Nanobody variants against a Shewanella anti-sigma regulatory factor

Our target is an anti-sigma regulatory factor, a Ser/Thr protein kinase, from Shewanella.

Target sequence: MNSIQLNLSQKIWSSKLLCAELEQFLQQNSVRTQQRFKVITCILEALSNVLEHTDSHLEQIVVILHCDQEIITIDLLDNSPYTPIDDQVDCPSPFSLSGRGLWIIQNWMDQMRFQASVAGTHLRLSLLR

Starting nanobody, numbered sequentially along its chain: QVQLVESGGGLVQPGGSLRLSCAASGFTLESDFFVWVGWFRQAPGQGLEAVAAIWTFSGSIYYADSVKGRFTISRDNSKNTLYLQMNSLRAEDTAVYYCAAFFLTSDRRGLVRWYWGQGTLVTVSS

Predicted complex (target, then binder):
Amino acid sequence: MNSIQLNLSQKIWSSKLLCAELEQFLQQNSVRTQQRFKVITCILEALSNVLEHTDSHLEQIVVILHCDQEIITIDLLDNSPYTPIDDQVDCPSPFSLSGRGLWIIQNWMDQMRFQASVAGTHLRLSLLR
Amino acid sequence: QVQLVESGGGLVQPGGSLRLSCAASGFTLESDFFVWVGWFRQAPGQGLEAVAAIWTFSGSIYYADSVKGRFTISRDNSKNTLYLQMNSLRAEDTAVYYCAAFFLTSDRRGLVRWYWGQGTLVTVSS
Repeated sequence: MNSIQLNLSQKIWSSKLLCAELEQFLQQNSVRTQQRFKVITCILEALSNVLEHTDSHLEQIVVILHCDQEIITIDLLDNSPYTPIDDQVDCPSPFSLSGRGLWIIQNWMDQMRFQASVAGTHLRLSLLR
Repeated sequence: QVQLVESGGGLVQPGGSLRLSCAASGFTLESDFFVWVGWFRQAPGQGLEAVAAIWTFSGSIYYADSVKGRFTISRDNSKNTLYLQMNSLRAEDTAVYYCAAFFLTSDRRGLVRWYWGQGTLVTVSS
């Protein structure tokens, strides 16, 4: 079981370093290539949706990636107001403008859940290994 | 502005081959601003599947397990065109195939943007 918290500075986001850091962590945890592609793409899409739909700056968003032998888990925390979702039928405001981004996350992840956090909203994505 | 136009789809018998092309305009395939460029497909009643992609920051190539060894992704930077060579086609390869590009932008602190083509139909049938 390994975890990494991502450093989300504007310089890192504007370069390839974030993708390289994610790829290195997933490779070190023996995640197969298809799942690395899916996880990295979904992390980037989720981050983009928070930045589009909230007043959050990149440095105010926390992303934690967890790997164990059975599951890959992504936790994204931001300071946006939480709006409860009934049965996770719709993925509200962070994804409404992306269209196909929501479609990709829903099709590529095994679970997507929104929930309240102390500071705002917590998005959890899960992919079975 | 940014445009992706697929071509090369059609009807083919099982075991046959097709080459799909994706002409890009409004950006270059060698741009440092995109994360990957690749091909997706959607069969009737199925979800969207990533078929093959080139990661631009490393040059790594991803293939879905269902196509590995049969399909080859490539690009010709002088023509700004992405290709998918599909060999040993099977009925389950029947789908609409989309060219797509995933960009990191600096707009609003690193937003990403998807560009998709209109799709080209590949039918594999006797």

Every structure and outcome here is a computer prediction, with nothing measured in the lab.

We begin with S31D, in the nanobody's CDR1, where the serine makes no lasting contact with the target. The edit is predicted to be neutral, so the starting design remains our best so far, the incumbent. The aspartate finds no partner either, which probably explains the indifference.

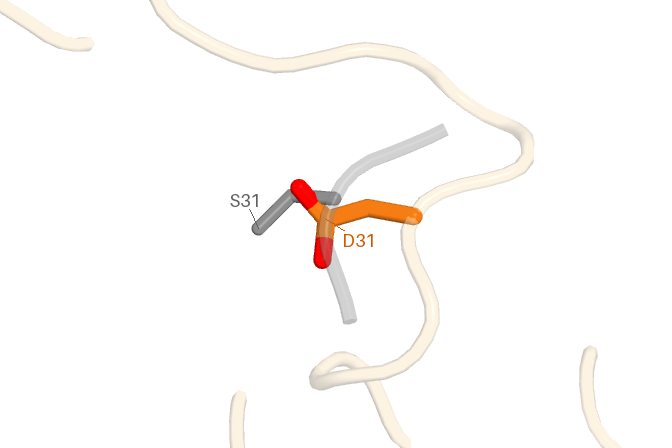
S31D, with the old side chain gray and the new one orange; target residues, blue in close-ups, are too distant to appear. The close-ups each come from a single predicted structure, whose polar contacts are dashed; the description keeps to bonds found in a majority of the models.

In CDR2, F57I replaces a ring that rests against the target's K16 and C19. This is predicted to be tolerated, and the incumbent stays. Isoleucine keeps C19 but lets go of K16. Elsewhere, binder L111 gains a backbone hydrogen bond to target S48, while binder L104 leaves target W13, so gains and losses may cancel.

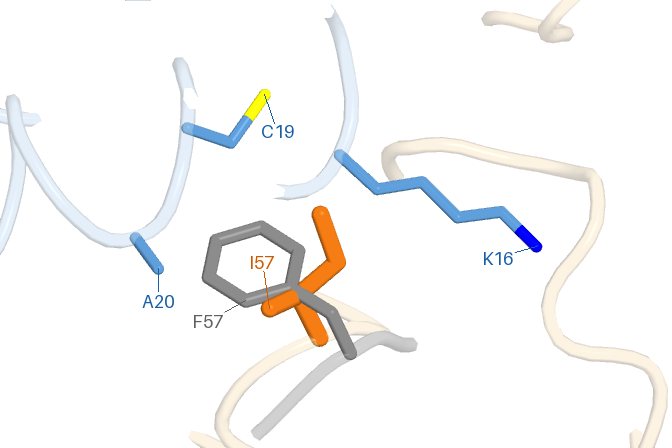
F57I beside target K16, C19 and A20.

Now take two edits together, W55F in CDR2 and R108P in CDR3. The tryptophan lies against target F37 and I40, and the arginine only grazes target L51. The pair is expected to help, and this mutant becomes the incumbent. F55 meets target E23, R36 and F37, while P108 sits lightly by target Q10 and L51. Binder S58 and S60 both gain hydrogen bonds to E23, though binder Y62 loses its bond to target Q34. Perhaps the smaller ring lets CDR2 settle around the glutamate, but we cannot credit either edit alone.

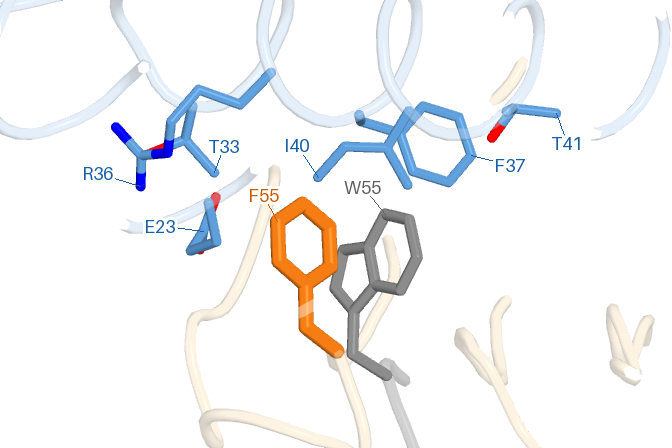
W55F among target E23, R36, F37 and I40.

Staying in CDR2, Y62R changes a tyrosine that covers target T33, Q34 and F37. The edit is predicted to be severely damaging, and we leave it behind. The mutant cannot be placed reliably on the target, so we have no new contacts to read. Plausibly, a positive charge is unwelcome beside the F37 ring and near the target's R32 and R36.

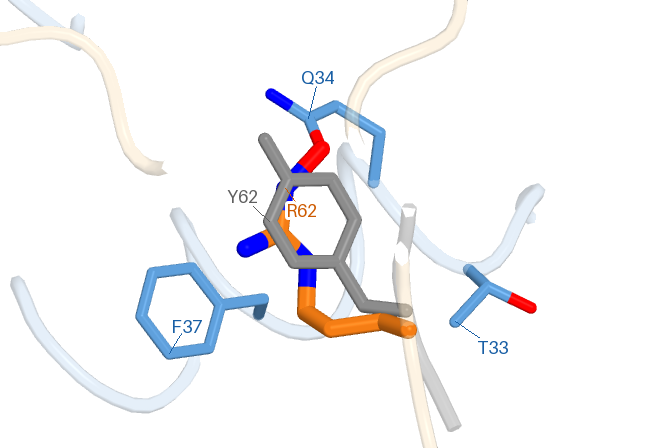
Y62R with target T33, Q34 and F37.

Back in CDR3, P108W puts a large ring where the proline brushes target Q10 and L51. By the score it is level with the incumbent, so proline stays. The tryptophan presses on Q10, while binder L111 gains target E52 and loses target W13. There seems to be room for bulk here, but little reward.

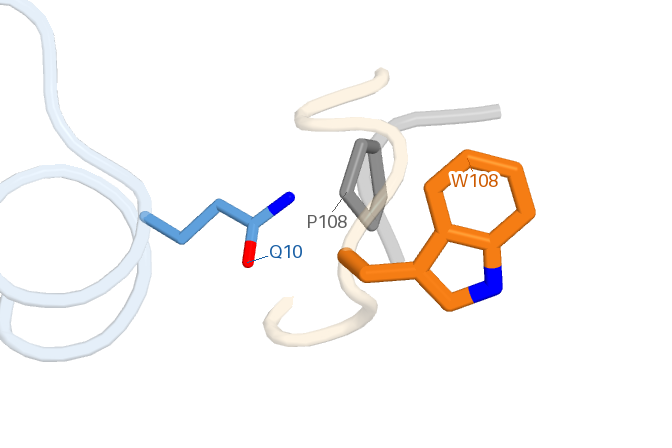
P108W near target Q10, with the old binder overlaid on the new pose.

Further along that loop, L111G removes a side chain that contacts target W13, L47, S48 and L51. This mutant is expected to be a stronger binder, and it takes over as incumbent. The glycine only skims target W13, S48 and E52, and binder F55 loses target R36, but binder P108 now nestles against target Q10, W13 and L58. A likely reading is that a small, flexible residue lets another part of the loop seat itself.

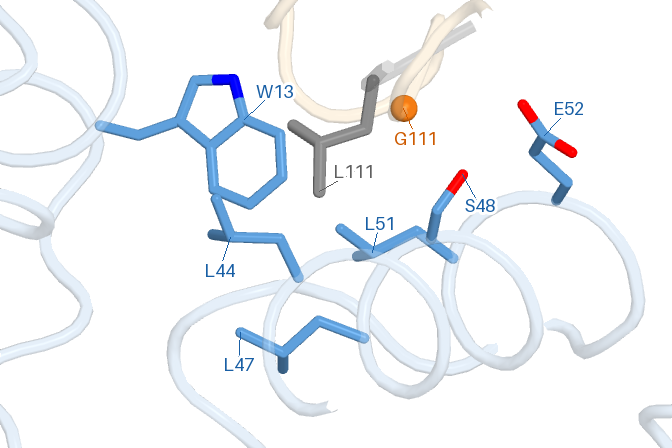
L111G with target W13, L47, S48, L51 and E52.

Next door is V112P. The valine sits against L44, E45 and S48 on a target helix, and its backbone hydrogen-bonds to S48. The edit is expected to hurt, so we keep valine. Proline still touches L44 and S48, but the E45 contact and the hydrogen bond disappear. Its constrained backbone, lacking an amide hydrogen, may be the trouble. New bonds from binder R109 to the target backbone at L51 and S56 apparently do not compensate.

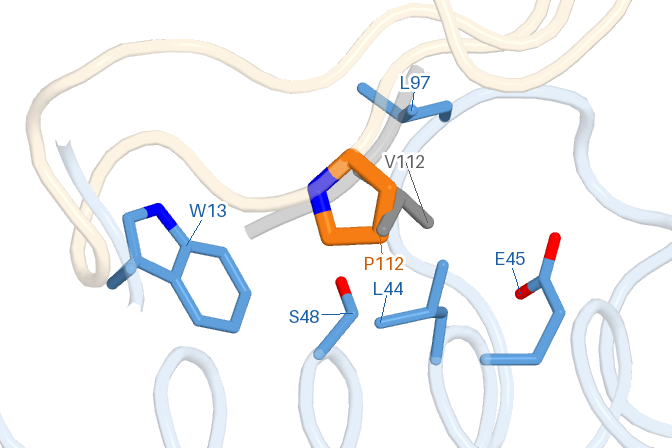
V112P against target L44, E45 and S48.

What about F55A, which strips CDR2 of a ring now touching target E23, F37 and I40? It is predicted to be tolerated, without displacing the incumbent. Alanine hardly reaches E23, and binder W114 loses its packing against target T41. A large side chain at 55 therefore looks dispensable, despite all it touches.

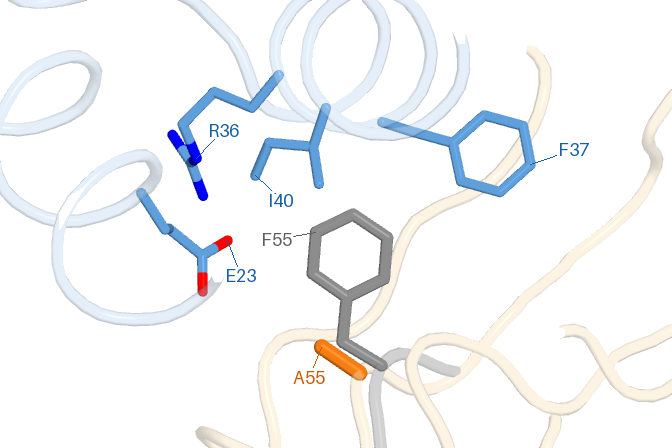
F55A with target E23, R36, F37 and I40.

The next mutant combines F33W in CDR1 with V112L. F33 makes a backbone hydrogen bond to target K16, and V112 occupies its site on target L44, E45 and S48. The combination is inferior by the score and is dropped. W33 loses the bond and only grazes K16, while L112 keeps its bond to S48 but loses E45. Either enlargement could spoil the fit, and we cannot separate them.

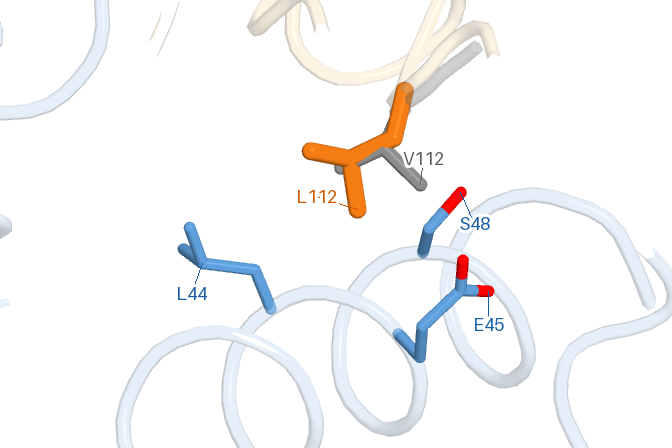
V112L beside target L44, E45 and S48.

Now pair S58K with V112H. The CDR2 serine lightly touches target E23 in the incumbent, and the valine has those same helix contacts. We expect a much weaker binder, and neither edit is kept. The lysine merely brushes target E23 and Q27, and the histidine has no stable contact, although binder R109 gains bonds to the target backbone. Losing the valine's site is a plausible cause, but the lysine may contribute.

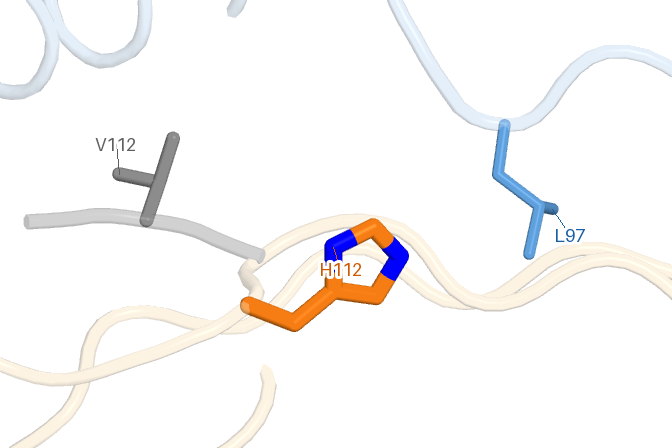
V112H near target L97, with the old binder overlaid on the new pose.

Here is V112P again, this time with W36A in CDR1. The valine holds target L44, E45 and S48, while the tryptophan leans on target F37 and hydrogen-bonds to target T41. This mutant is far inferior by the score, and the incumbent stands. Proline loses the same contacts as before, and alanine loses the T41 bond and nearly all contact with F37. Since V112P alone costs less, W36 appears to matter in its own right, probably by supplying both a broad ring and a hydrogen bond donor.

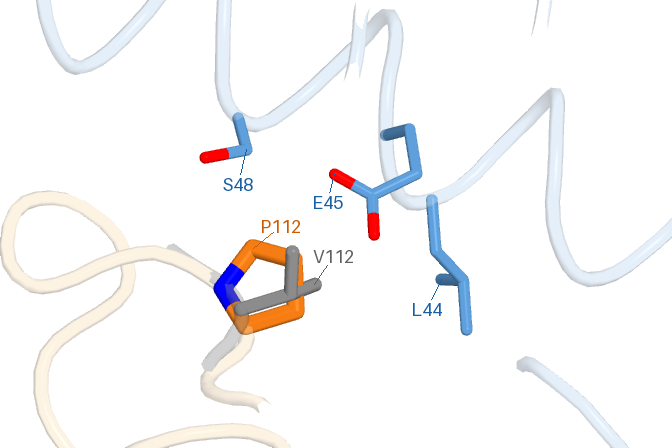
V112P with target L44, E45 and S48.

Within CDR3, consider F102K with G110S. The phenylalanine covers target T41 and L44, and the glycine just reaches target E52. Together they are predicted to be very damaging, and both are discarded. The serine touches E52 just as lightly. The lysine keeps T41 and forms a salt bridge with target E45, but abandons L44, while binder V112 and W114 lose packing on target S48 and T41, respectively. The bridge may be poor payment for lost nonpolar contact, though losing glycine's flexibility could also matter.

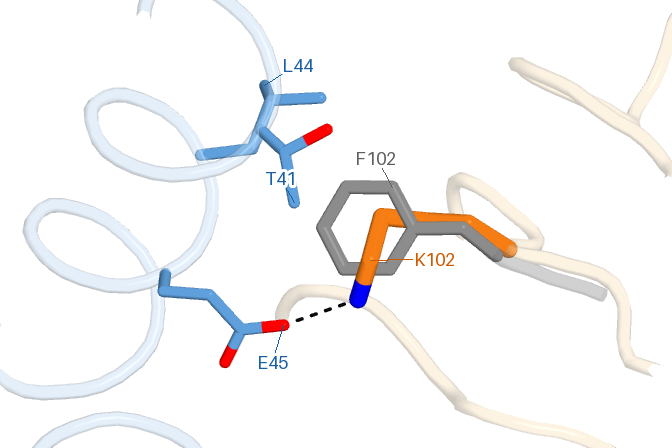
F102K beside target T41, L44 and E45.

We return to CDR2 with Y62M, replacing the tyrosine on target T33, Q34 and F37. The prediction is essentially no change, so tyrosine stays. Methionine reaches the same residues, suggesting that an uncharged side chain can do this job without a ring or a hydroxyl.

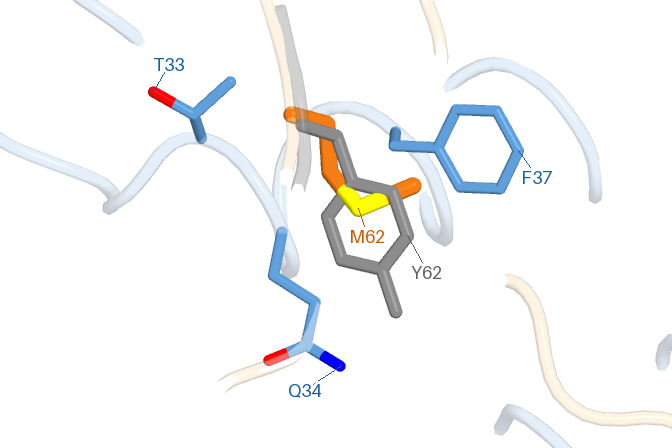
Y62M against target T33, Q34 and F37.

Then comes Y62E, together with F57L. The tyrosine has the contacts we just saw, and F57 now lies on target C19, A20 and E23. These edits are expected to hurt and are not carried forward. The glutamate retains only target T33, and the leucine shifts to target K16. Charge at 62 again looks suspect, especially as isoleucine was tolerated at 57 earlier, but this pair does not isolate it.

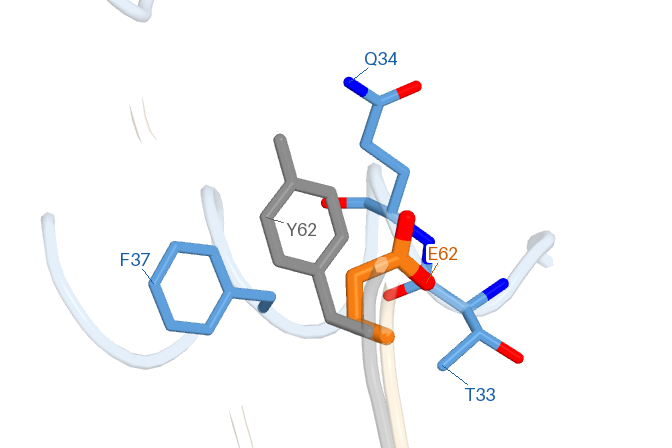
Y62E with target T33, Q34 and F37.

Another pairing is Y62H with P108I, changing the tyrosine on target T33, Q34 and F37 and the proline on target Q10, W13 and L58. The pair is predicted to be tolerated, leaving the incumbent in place. Histidine holds Q34 and F37. Isoleucine keeps the proline's partners, adding target L8 and a backbone hydrogen bond to Q10, and binder S106 and R109 gain bonds too. The contacts do not explain why these additions bring no advantage.

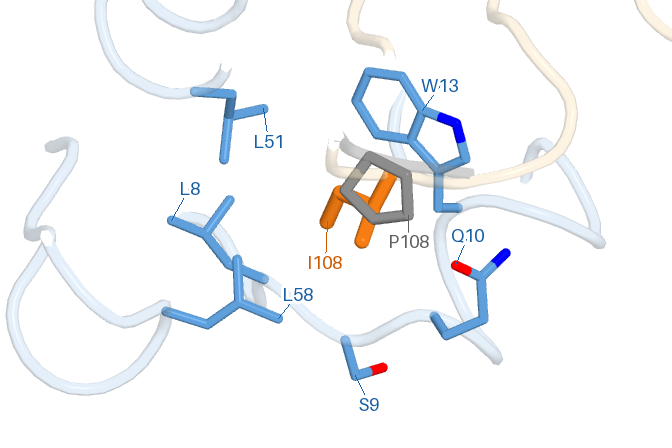
P108I among target L8, Q10, W13 and L58.

Late in CDR3, W114D replaces a tryptophan that lies against target T41 and I104 and hydrogen-bonds to target E45. The mutant is expected to be a weaker binder, so tryptophan remains. Aspartate makes a salt bridge with target R100, but also puts its negative charge close to E45. That repulsion and the lost packing probably outweigh the bridge.

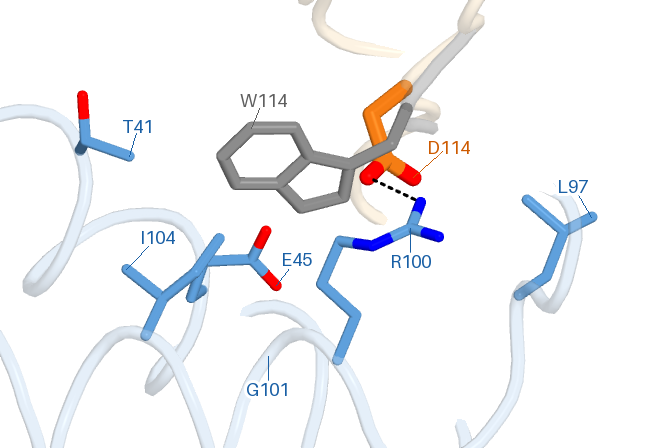
W114D with target T41, E45, R100 and I104.

Over in CDR1, F34L changes a phenylalanine that has only glancing contact with target K16. The edit is predicted to be advantageous, giving us a new incumbent. L34 makes a backbone hydrogen bond to target S15, and binder F55 regains target R36. Leucine's side chain cannot form hydrogen bonds, so the benefit may come from letting the loop's backbone sit more favorably.

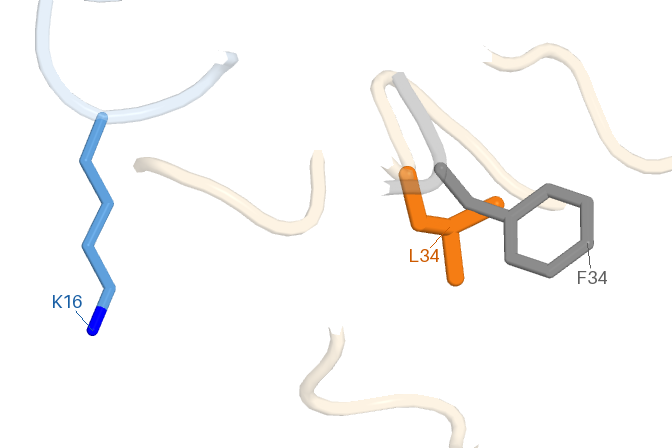
F34L near target K16.

In CDR3, T105N replaces a threonine that has a backbone hydrogen bond with target W13. The score calls this a tie, and we keep threonine. Asparagine preserves the bond, while binder W114 loses packing on target T41. An interaction made through the backbone presumably cares little which of these side chains is attached.

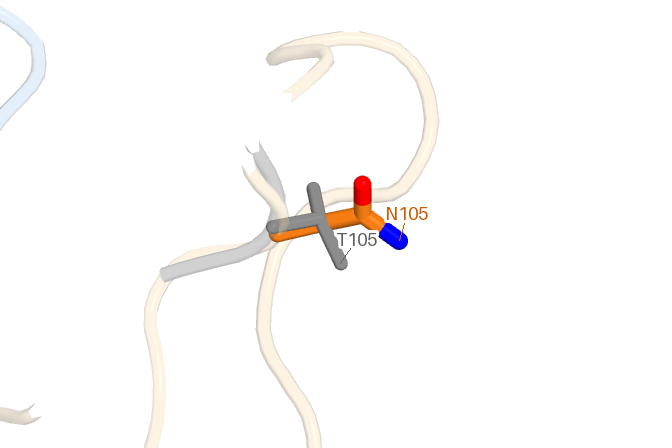
T105N, with no target residue near enough to be drawn.

The best design overall thus carries F34L, W55F, R108P and L111G. It is far superior to the start by the score, and its interface is predicted with confidence.

Its sequence is: QVQLVESGGGLVQPGGSLRLSCAASGFTLESDFLVWVGWFRQAPGQGLEAVAAIFTFSGSIYYADSVKGRFTISRDNSKNTLYLQMNSLRAEDTAVYYCAAFFLTSDPRGGVRWYWGQGTLVTVSS

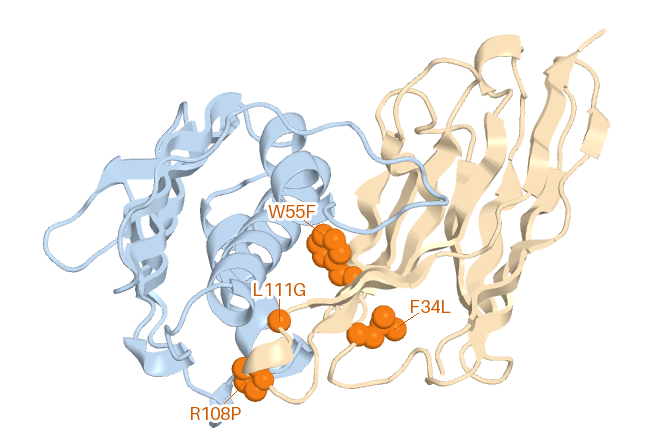
The whole final complex, with the target pale blue, the binder pale orange and the side chains changed from the start as orange spheres.

So what does this target want? The predictions favor nonpolar CDR3 side chains along the target helix bearing T41, L44, E45 and S48. That means phenylalanine at binder position 102, a compact valine at 112 with its backbone bonded to S48, and tryptophan at 114 bonded to E45. Around target F37, they favor tryptophan at binder position 36 and an uncharged residue of some size at 62, such as tyrosine or methionine.

Around that core, they favor less bulk: leucine at binder position 34, glycine at 111, and phenylalanine at 55 together with proline at 108, although those last two positions accept other residues. The binder's serines at 58 and 60 supply hydrogen bonds to target E23. The predictions argue against charge at 62, against disturbing V112, and against trading the rings at 102 or 114 for salt bridges, with the caution that the evidence at 102 comes from a paired edit.